# Side-chain replacements in a nanobody against an Ekhidna receiver domain

The surface covered by the nanobody in this study was largely helical, formed by a stretch near the start of the target chain and another near its end. The target was a response regulator receiver domain-containing protein from Ekhidna.

Target sequence: MKKRIVLIDDDKQTNFLNKLTIERSNVVDEVVIFSSPLEALDYLNKRPDEEKGSLILLDINMPVMDGWEFLRLYATKNQNKAVDKVVMLTSSIDPRDQKLAEENVLVSDLKFKPLSLRMINEIVKLLLK

Starting nanobody (VHH) sequence: ELQLVESGGGLVQAGGSLTVSCAASGFISGVDFEGWSRQAPGKERELVAAISRGGTTYYADTVKGRFTISRDNAKNTLYLQMNSLKPEDTAMYYCAKLVITEDGIDIYWGQGTQVTVSG

In silico complex, binder last:
Amino acid sequence: MKKRIVLIDDDKQTNFLNKLTIERSNVVDEVVIFSSPLEALDYLNKRPDEEKGSLILLDINMPVMDGWEFLRLYATKNQNKAVDKVVMLTSSIDPRDQKLAEENVLVSDLKFKPLSLRMINEIVKLLLK
Amino acid sequence: ELQLVESGGGLVQAGGSLTVSCAASGFISGVDFEGWSRQAPGKERELVAAISRGGTTYYADTVKGRFTISRDNAKNTLYLQMNSLKPEDTAMYYCAKLVITEDGIDIYWGQGTQVTVSG
Repeated sequence: MKKRIVLIDDDKQTNFLNKLTIERSNVVDEVVIFSSPLEALDYLNKRPDEEKGSLILLDINMPVMDGWEFLRLYATKNQNKAVDKVVMLTSSIDPRDQKLAEENVLVSDLKFKPLSLRMINEIVKLLLK
Repeated sequence: ELQLVESGGGLVQAGGSLTVSCAASGFISGVDFEGWSRQAPGKERELVAAISRGGTTYYADTVKGRFTISRDNAKNTLYLQMNSLKPEDTAMYYCAKLVITEDGIDIYWGQGTQVTVSG
């Protein structure tokens, strides 16, 4: 079984650092990165069946389409949405984001950026459930 | 104790080239990537270029195609070759080494070298 992370964040520097952390953890087989939420949505909607069931790390604070709007659009077009595991990423404490994460059945967790090795080890376990 | 010393900065005309270097002395284990950041007066520090332990590179969009990062492991020295320099590249250039840890990141900075692009 291939363990895959889909990393969605408009900040290319953040994507580079998070990719390095994920690779350092050595607990996943593949990292797919998007700096455009529209491109990420297109990829997720067109995935072959063998690529479904990914861990999606989704930044909340993106211009034009934030992570919550992305998730809403993702949910309308993905019949297998319960197969993917979504973890929201944030750079700041906002009680509204905490509440939205707790209320959204698609969201498995909320983590603060930047990713750490401990965080990666914790969230990859979501793929084993 | 790790010490990072940048050198090679100076005054250069627009369109010119310059190489800055960063010599490391002392010990640090587990360096995951090394890089160059810059800070112009009144602006935030910006990552310009980086290279990972495995050789993967990053460049800011503003310097892509003009700047090249490289490492000489035998000399424990990091380089930034800067071509086609623009006045907008004027800044203090800082070398950094980064260690990814269980709970975050540790960053080790040099004191910087000034690059000034005139014209």

All structures and effects described here were computed, and none was checked by experiment. Each variant was built from the best design so far, called the reference, and compared with it. Residues are numbered sequentially along each chain, not by an antibody scheme.

## I to T at position 107

Replacing I with T at position 107, in CDR3, was predicted to be very helpful. The starting nanobody could not be placed reliably on the target, whereas this variant could. T107 made no persistent contact with the target, so any benefit of the smaller, more polar side chain was presumably indirect. The variant became the reference.

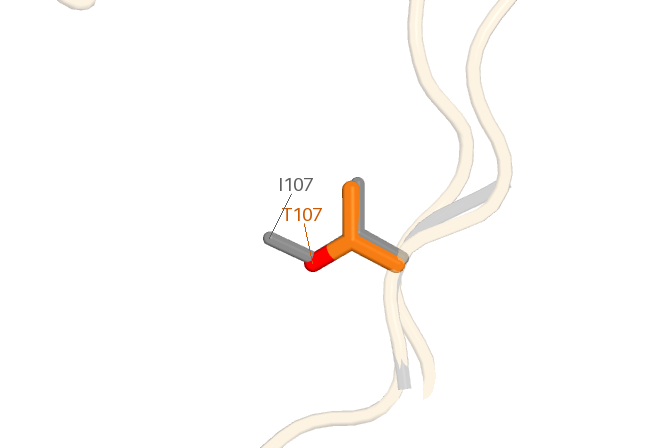
I to T at position 107, with the old side chain gray and the new one orange; target residues, blue in close-ups, are too distant to appear here. These views use one predicted model apiece and draw its polar contacts as dashes; the text follows the consensus of the predictions, so the two can differ.

## G to L at position 104 and I to S at position 105

Two CDR3 replacements, G to L at position 104 and I to S at position 105, were together predicted to be very harmful. In the reference, G104 grazed target S116 and I105 rested against target L17; the variant had no dependable pose. Serine may have given up a hydrophobic contact, or leucine may have restricted a loop that needed glycine's flexibility.

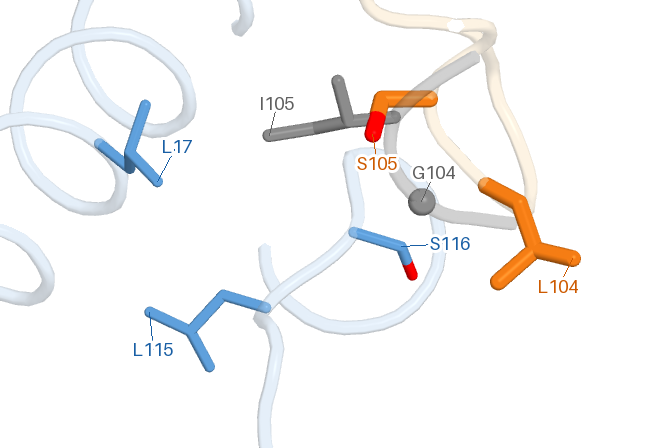
G to L at position 104 and I to S at position 105, with target L17, L115 and S116.

## I to M at position 100

The prediction for I to M at position 100, in CDR3, was severely harmful. I100 had packed against target L20, T21, R24 and L117, with a backbone hydrogen bond to R24. With methionine, no clear binding geometry emerged. Both residues are hydrophobic, which suggested that this site depended on the compact, branched shape of isoleucine.

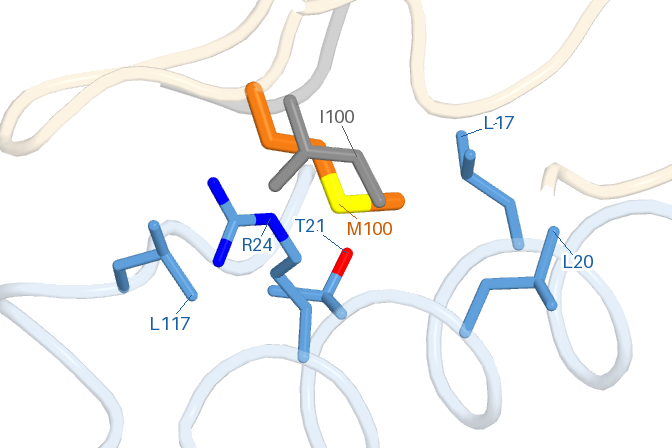
I to M at position 100, with target L17, L20, T21, R24 and L117.

## D to Q at position 32, S to F at position 52 and I to Q at position 100

A variant combining D to Q at position 32, S to F at position 52 and I to Q at position 100 was predicted to be very harmful. In the reference, D32 of CDR1 formed a salt bridge with target R24, while S52 of CDR2 and I100 both lay against target L20. The variant could not be positioned with confidence. Lost charge, added bulk and a polar group in a hydrophobic site were all plausible causes.

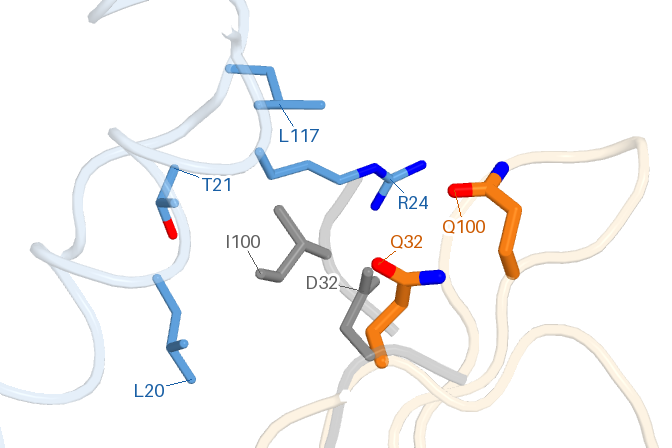
D to Q at position 32 and I to Q at position 100, overlaid on the reference pose, with target L20, T21, R24 and L117.

## F to L at position 33, E to R at position 102 and D to W at position 103

Made together, F to L at position 33, E to R at position 102 and D to W at position 103 were predicted to be highly harmful. F33 of CDR1 had covered target F16, L17 and L20. The backbone of E102 had hydrogen-bonded to target S116 and R118, and D103 had formed a salt bridge with R118. No reliable pose remained, perhaps because the variant lost an aromatic ring and both acidic groups while bringing positive charge toward an arginine.

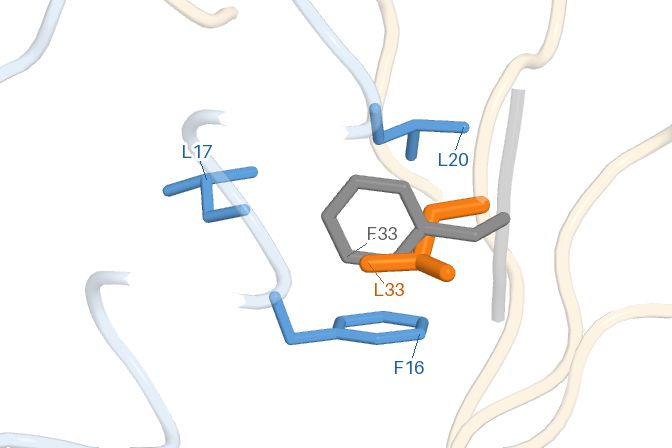
F to L at position 33, with target F16, L17 and L20.

## G to S at position 54

In CDR2, G to S at position 54 was predicted to be harmless. Neither residue touched the target consistently, which fitted the lack of effect. With nothing clearly gained, the reference kept glycine.

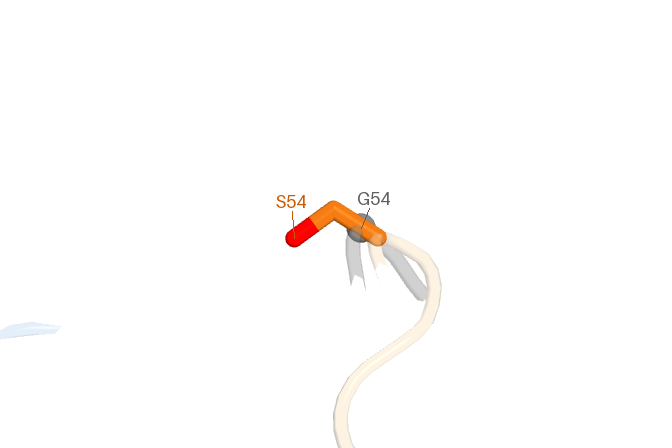
G to S at position 54, with no target residue near enough to draw.

## D to Y at position 32, F to V at position 33 and Y to H at position 58

A strongly harmful effect was predicted for D to Y at position 32, F to V at position 33 and Y to H at position 58. The original residues had supplied the salt bridge to target R24, the cover over target F16, L17 and L20, and packing against target K12, Q13 and F16, respectively. The variant had no well-defined placement, but no single replacement could be blamed.

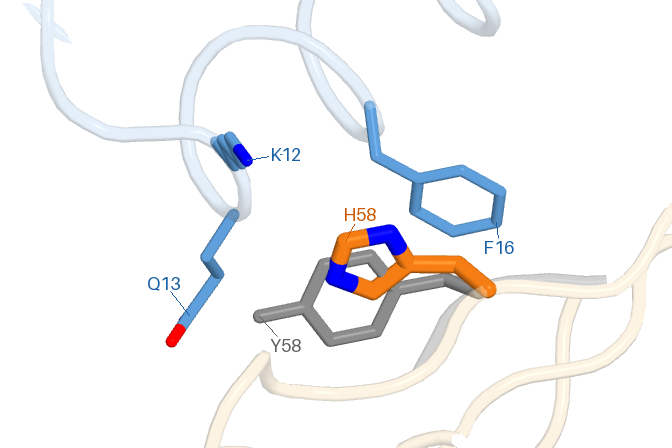
Y to H at position 58, overlaid on the reference pose, with target K12, Q13 and F16.

## I to L at position 100, T to L at position 101 and I to F at position 105

The combination of I to L at position 100, T to L at position 101 and I to F at position 105 was predicted to be harmful. These residues had faced the target patch around L17, L20 and L117, but the nanobody now sat elsewhere. F105 packed against target L41, N45 and L73, L100 only brushed L73, and L101 had no lasting partner. Hydrophobicity in CDR3 was apparently not enough to preserve the original fit.

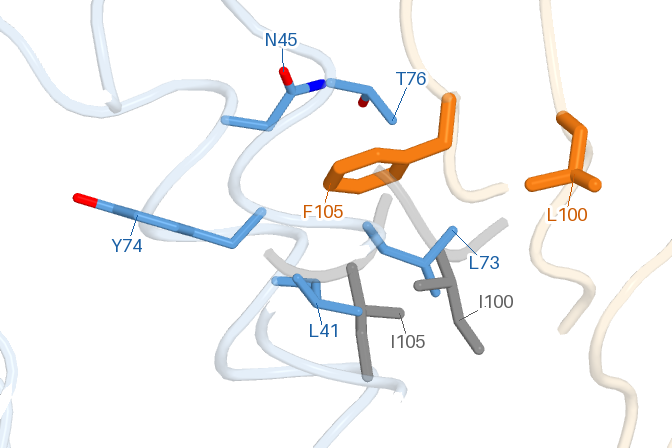
I to L at position 100 and I to F at position 105, with the reference overlaid on the variant's pose beside target L41, N45, L73, Y74 and T76.

## D to S at position 32 and S to A at position 52

Pairing D to S at position 32 with S to A at position 52 was predicted to be very harmful. The reference residues had met target R24 and L20, respectively, and the variant found no convincing pose. Serine cannot form a salt bridge, so the lost charge was a likely cause, although the missing hydroxyl at position 52 may also have mattered.

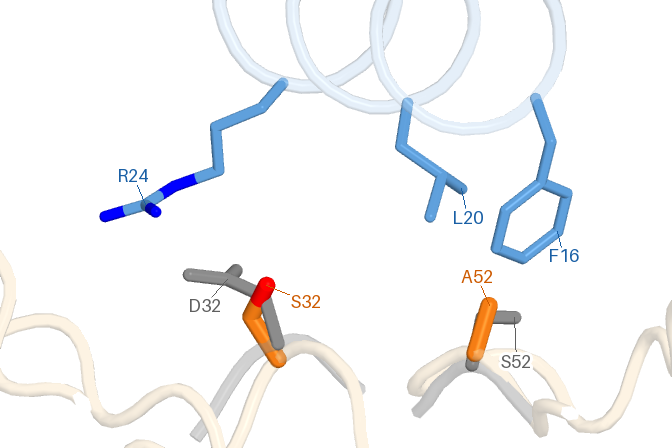
D to S at position 32 and S to A at position 52, overlaid on the reference pose, with target F16, L20 and R24.

## Y to F at position 58

Exchanging Y for F at position 58, in CDR2, was predicted to be harmless. Phenylalanine packed against target K12, Q13 and F16 as tyrosine had, suggesting that the hydroxyl was dispensable. Binder I105 lost its contact with target L17 at no evident overall cost. The reference was unchanged.

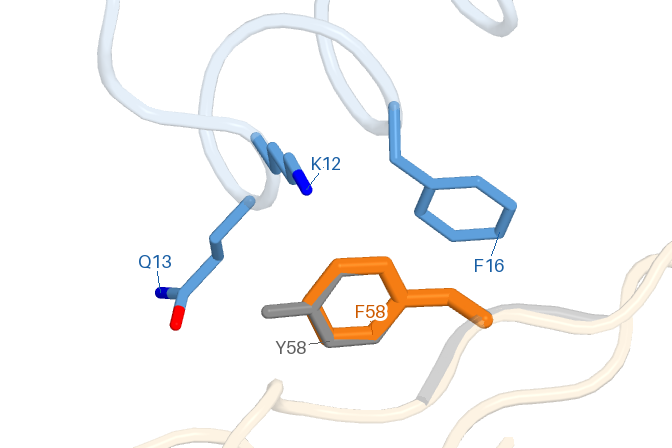
Y to F at position 58, with target K12, Q13 and F16.

## Y to N at position 58

At the same site, Y to N at position 58 was predicted to be harmful. The nanobody adopted another pose, with N58 against target V64 in place of K12, Q13 and F16. Set beside the phenylalanine result, this implied that a large aromatic ring helped to hold the nanobody on that helix.

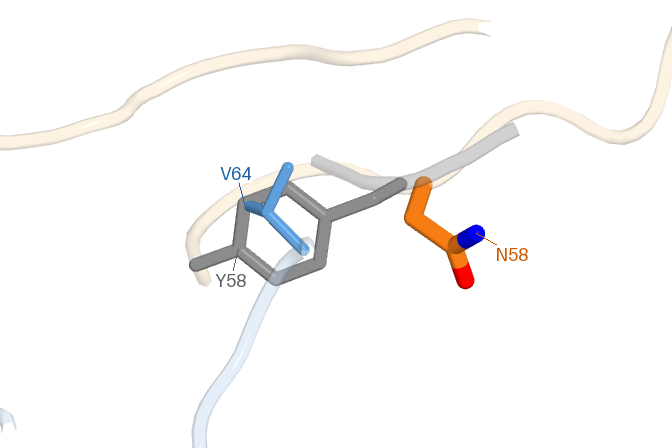
Y to N at position 58, with the reference overlaid on the variant's pose beside target V64.

## I to V at position 28 and Y to F at position 58

The pair I to V at position 28 and Y to F at position 58 was predicted to be neutral. Position 28, in CDR1, had no regular target partner with either residue. F58 again preserved the ring's packing, and the contact between binder I105 and target L17 again disappeared. Neither replacement was carried forward.

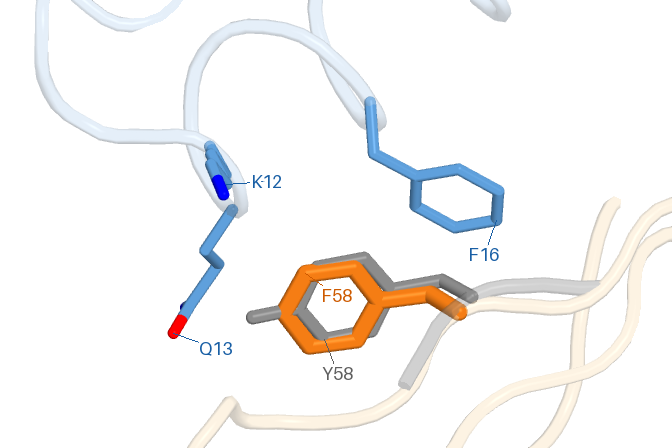
Y to F at position 58 in the double variant, with target K12, Q13 and F16.

## G to S at position 54, L to F at position 98 and T to I at position 107

Together, G to S at position 54, L to F at position 98 and T to I at position 107 were predicted to be helpful. None of these positions engaged the target steadily, before or after. Elsewhere, binder T56 gained packing against target F16, and binder D61 lost a salt bridge to target K12. These contacts did not clearly explain the gain.

The variant became the reference. Because it restored the starting isoleucine at position 107, threonine was evidently not required in this background.

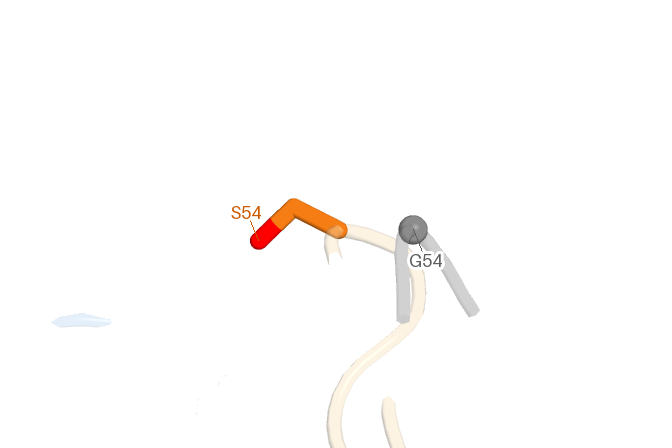
G to S at position 54 in the triple variant, with no target residue near enough to draw.

## A to W at position 50, Y to S at position 58 and E to D at position 102

The set A to W at position 50, Y to S at position 58 and E to D at position 102 was predicted to be severely harmful. In the reference, A50 and Y58 both lay against target F16, Y58 also hydrogen-bonded to target Q13, and the E102 backbone bonded to target S116, L117 and R118. The variant's placement was uncertain. Tryptophan may have crowded F16 while serine removed a useful ring; the effect of the shorter acid could not be separated.

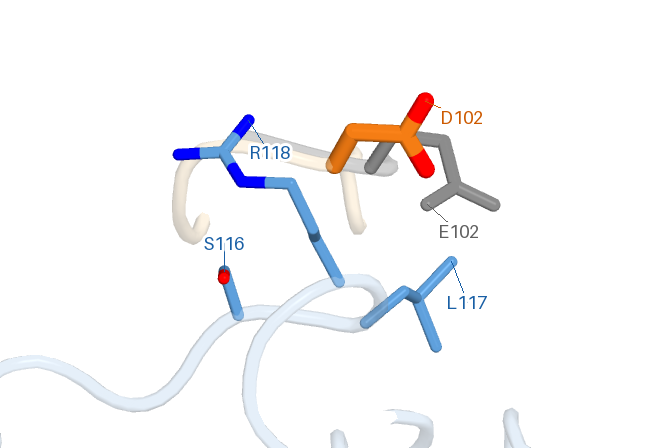
E to D at position 102, with target S116, L117 and R118.

## D to Y at position 32 and D to S at position 103

For D to Y at position 32 with D to S at position 103, the predicted effect was very harmful. D32 had formed a salt bridge with target R24, and D103 another with target R118. Neither new residue carried a charge, and no trustworthy pose was found. Pairing with at least one of these arginines therefore seemed important.

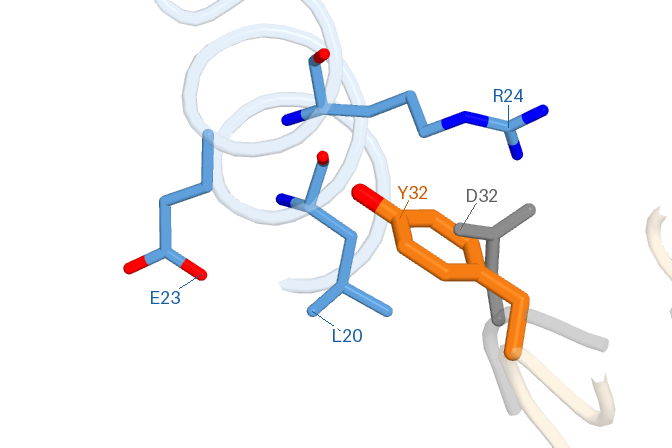
D to Y at position 32, overlaid on the reference pose, with target L20, E23 and R24.

## D to E at position 103

On its own, D to E at position 103 was predicted to be harmless. The longer acid kept the salt bridge to target R118, suggesting that charge mattered more here than length. Binder D61 regained its salt bridge to target K12, while binder T56 lost contact with target F16. The reference kept aspartate.

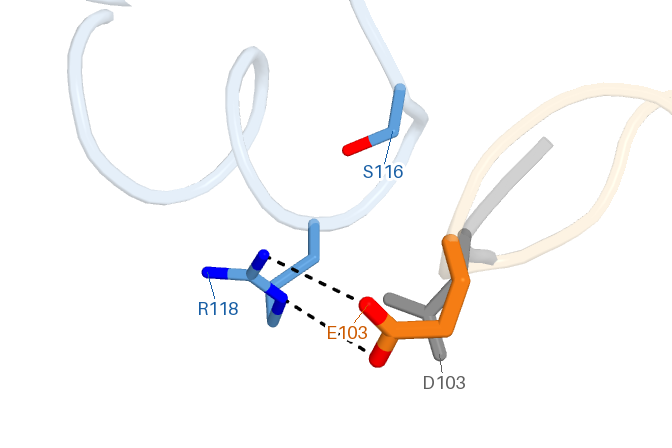
D to E at position 103, with target S116 and R118.

## F to Y at position 33 and F to G at position 98

Combining F to Y at position 33 with F to G at position 98 was predicted to be helpful. Y33 covered target F16, L17 and L20 as phenylalanine had, and position 98 still made no stable target contact. Binder I100 gained packing against target R24, and binder T101 gained a hydrogen bond between its backbone and that of target L117. Binder R53 also came close to the like-charged target R24.

Glycine may have let CDR3 settle more closely against the target, but its contribution could not be separated from that of tyrosine. Both replacements entered the reference.

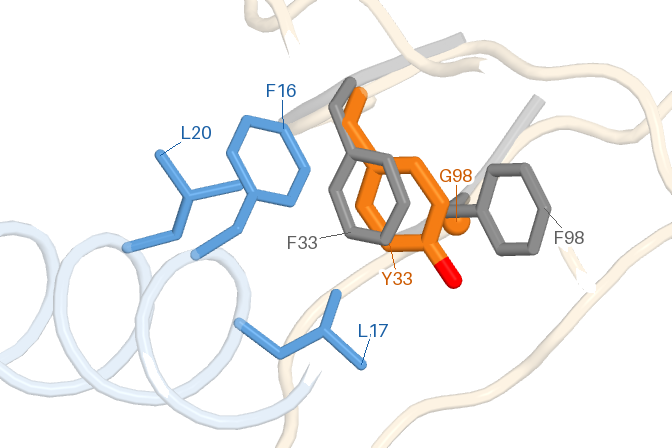
F to Y at position 33 and F to G at position 98, with target F16, L17 and L20.

## A to D at position 50

The CDR2 replacement A to D at position 50 was predicted to be very harmful. D50 still touched target F16 and added a hydrogen bond to target Q13, and binder K64 no longer lay near the like-charged target K12. However, binder T56 lost its packing against F16, as did I100 against target R24. The cost of placing a charged group against a hydrophobic ring probably outweighed the new bond, and the reference kept alanine.

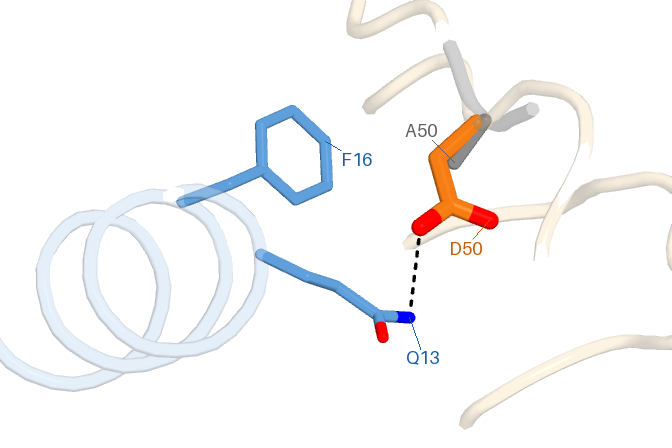
A to D at position 50, with target Q13 and F16.

## The resulting design

The best design overall carried F to Y at position 33, G to S at position 54 and L to G at position 98 relative to the start. It was predicted to be a large improvement, with a confidently modelled interface.

Final sequence: ELQLVESGGGLVQAGGSLTVSCAASGFISGVDYEGWSRQAPGKERELVAAISRSGTTYYADTVKGRFTISRDNAKNTLYLQMNSLKPEDTAMYYCAKGVITEDGIDIYWGQGTQVTVSG

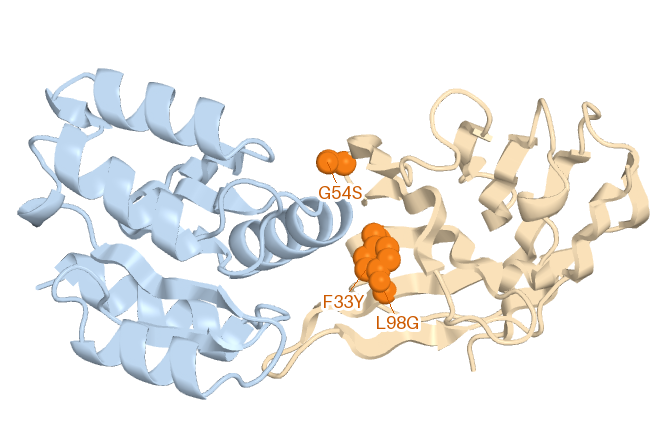
The whole final complex, with the target pale blue, the nanobody pale orange and the side chains that differ from the start as orange spheres.

## What the predictions favored

The predictions favored a binder that covered the hydrophobic patch of target F16, L17, L20 and L117 with closely fitting side chains. That meant an aromatic residue at binder position 33, tyrosine or phenylalanine at 58, a small uncharged alanine at 50 and isoleucine at 100. Around this patch, they favored acids at binder positions 32 and 103 to pair with target R24 and R118, with either aspartate or glutamate serving at 103. The CDR3 backbone at positions 101 and 102 added hydrogen bonds to target S116 through R118.

The clearest replacements to avoid were methionine at 100, aspartate at 50 and asparagine at 58, each predicted to be harmful alone. Every combination that removed the acid at 32 or 103 also fared badly. By contrast, each helpful variant preserved the chemistry of the contacting residues and included a change at position 98 or 107, suggesting that the flanks of CDR3 were the most promising places to vary.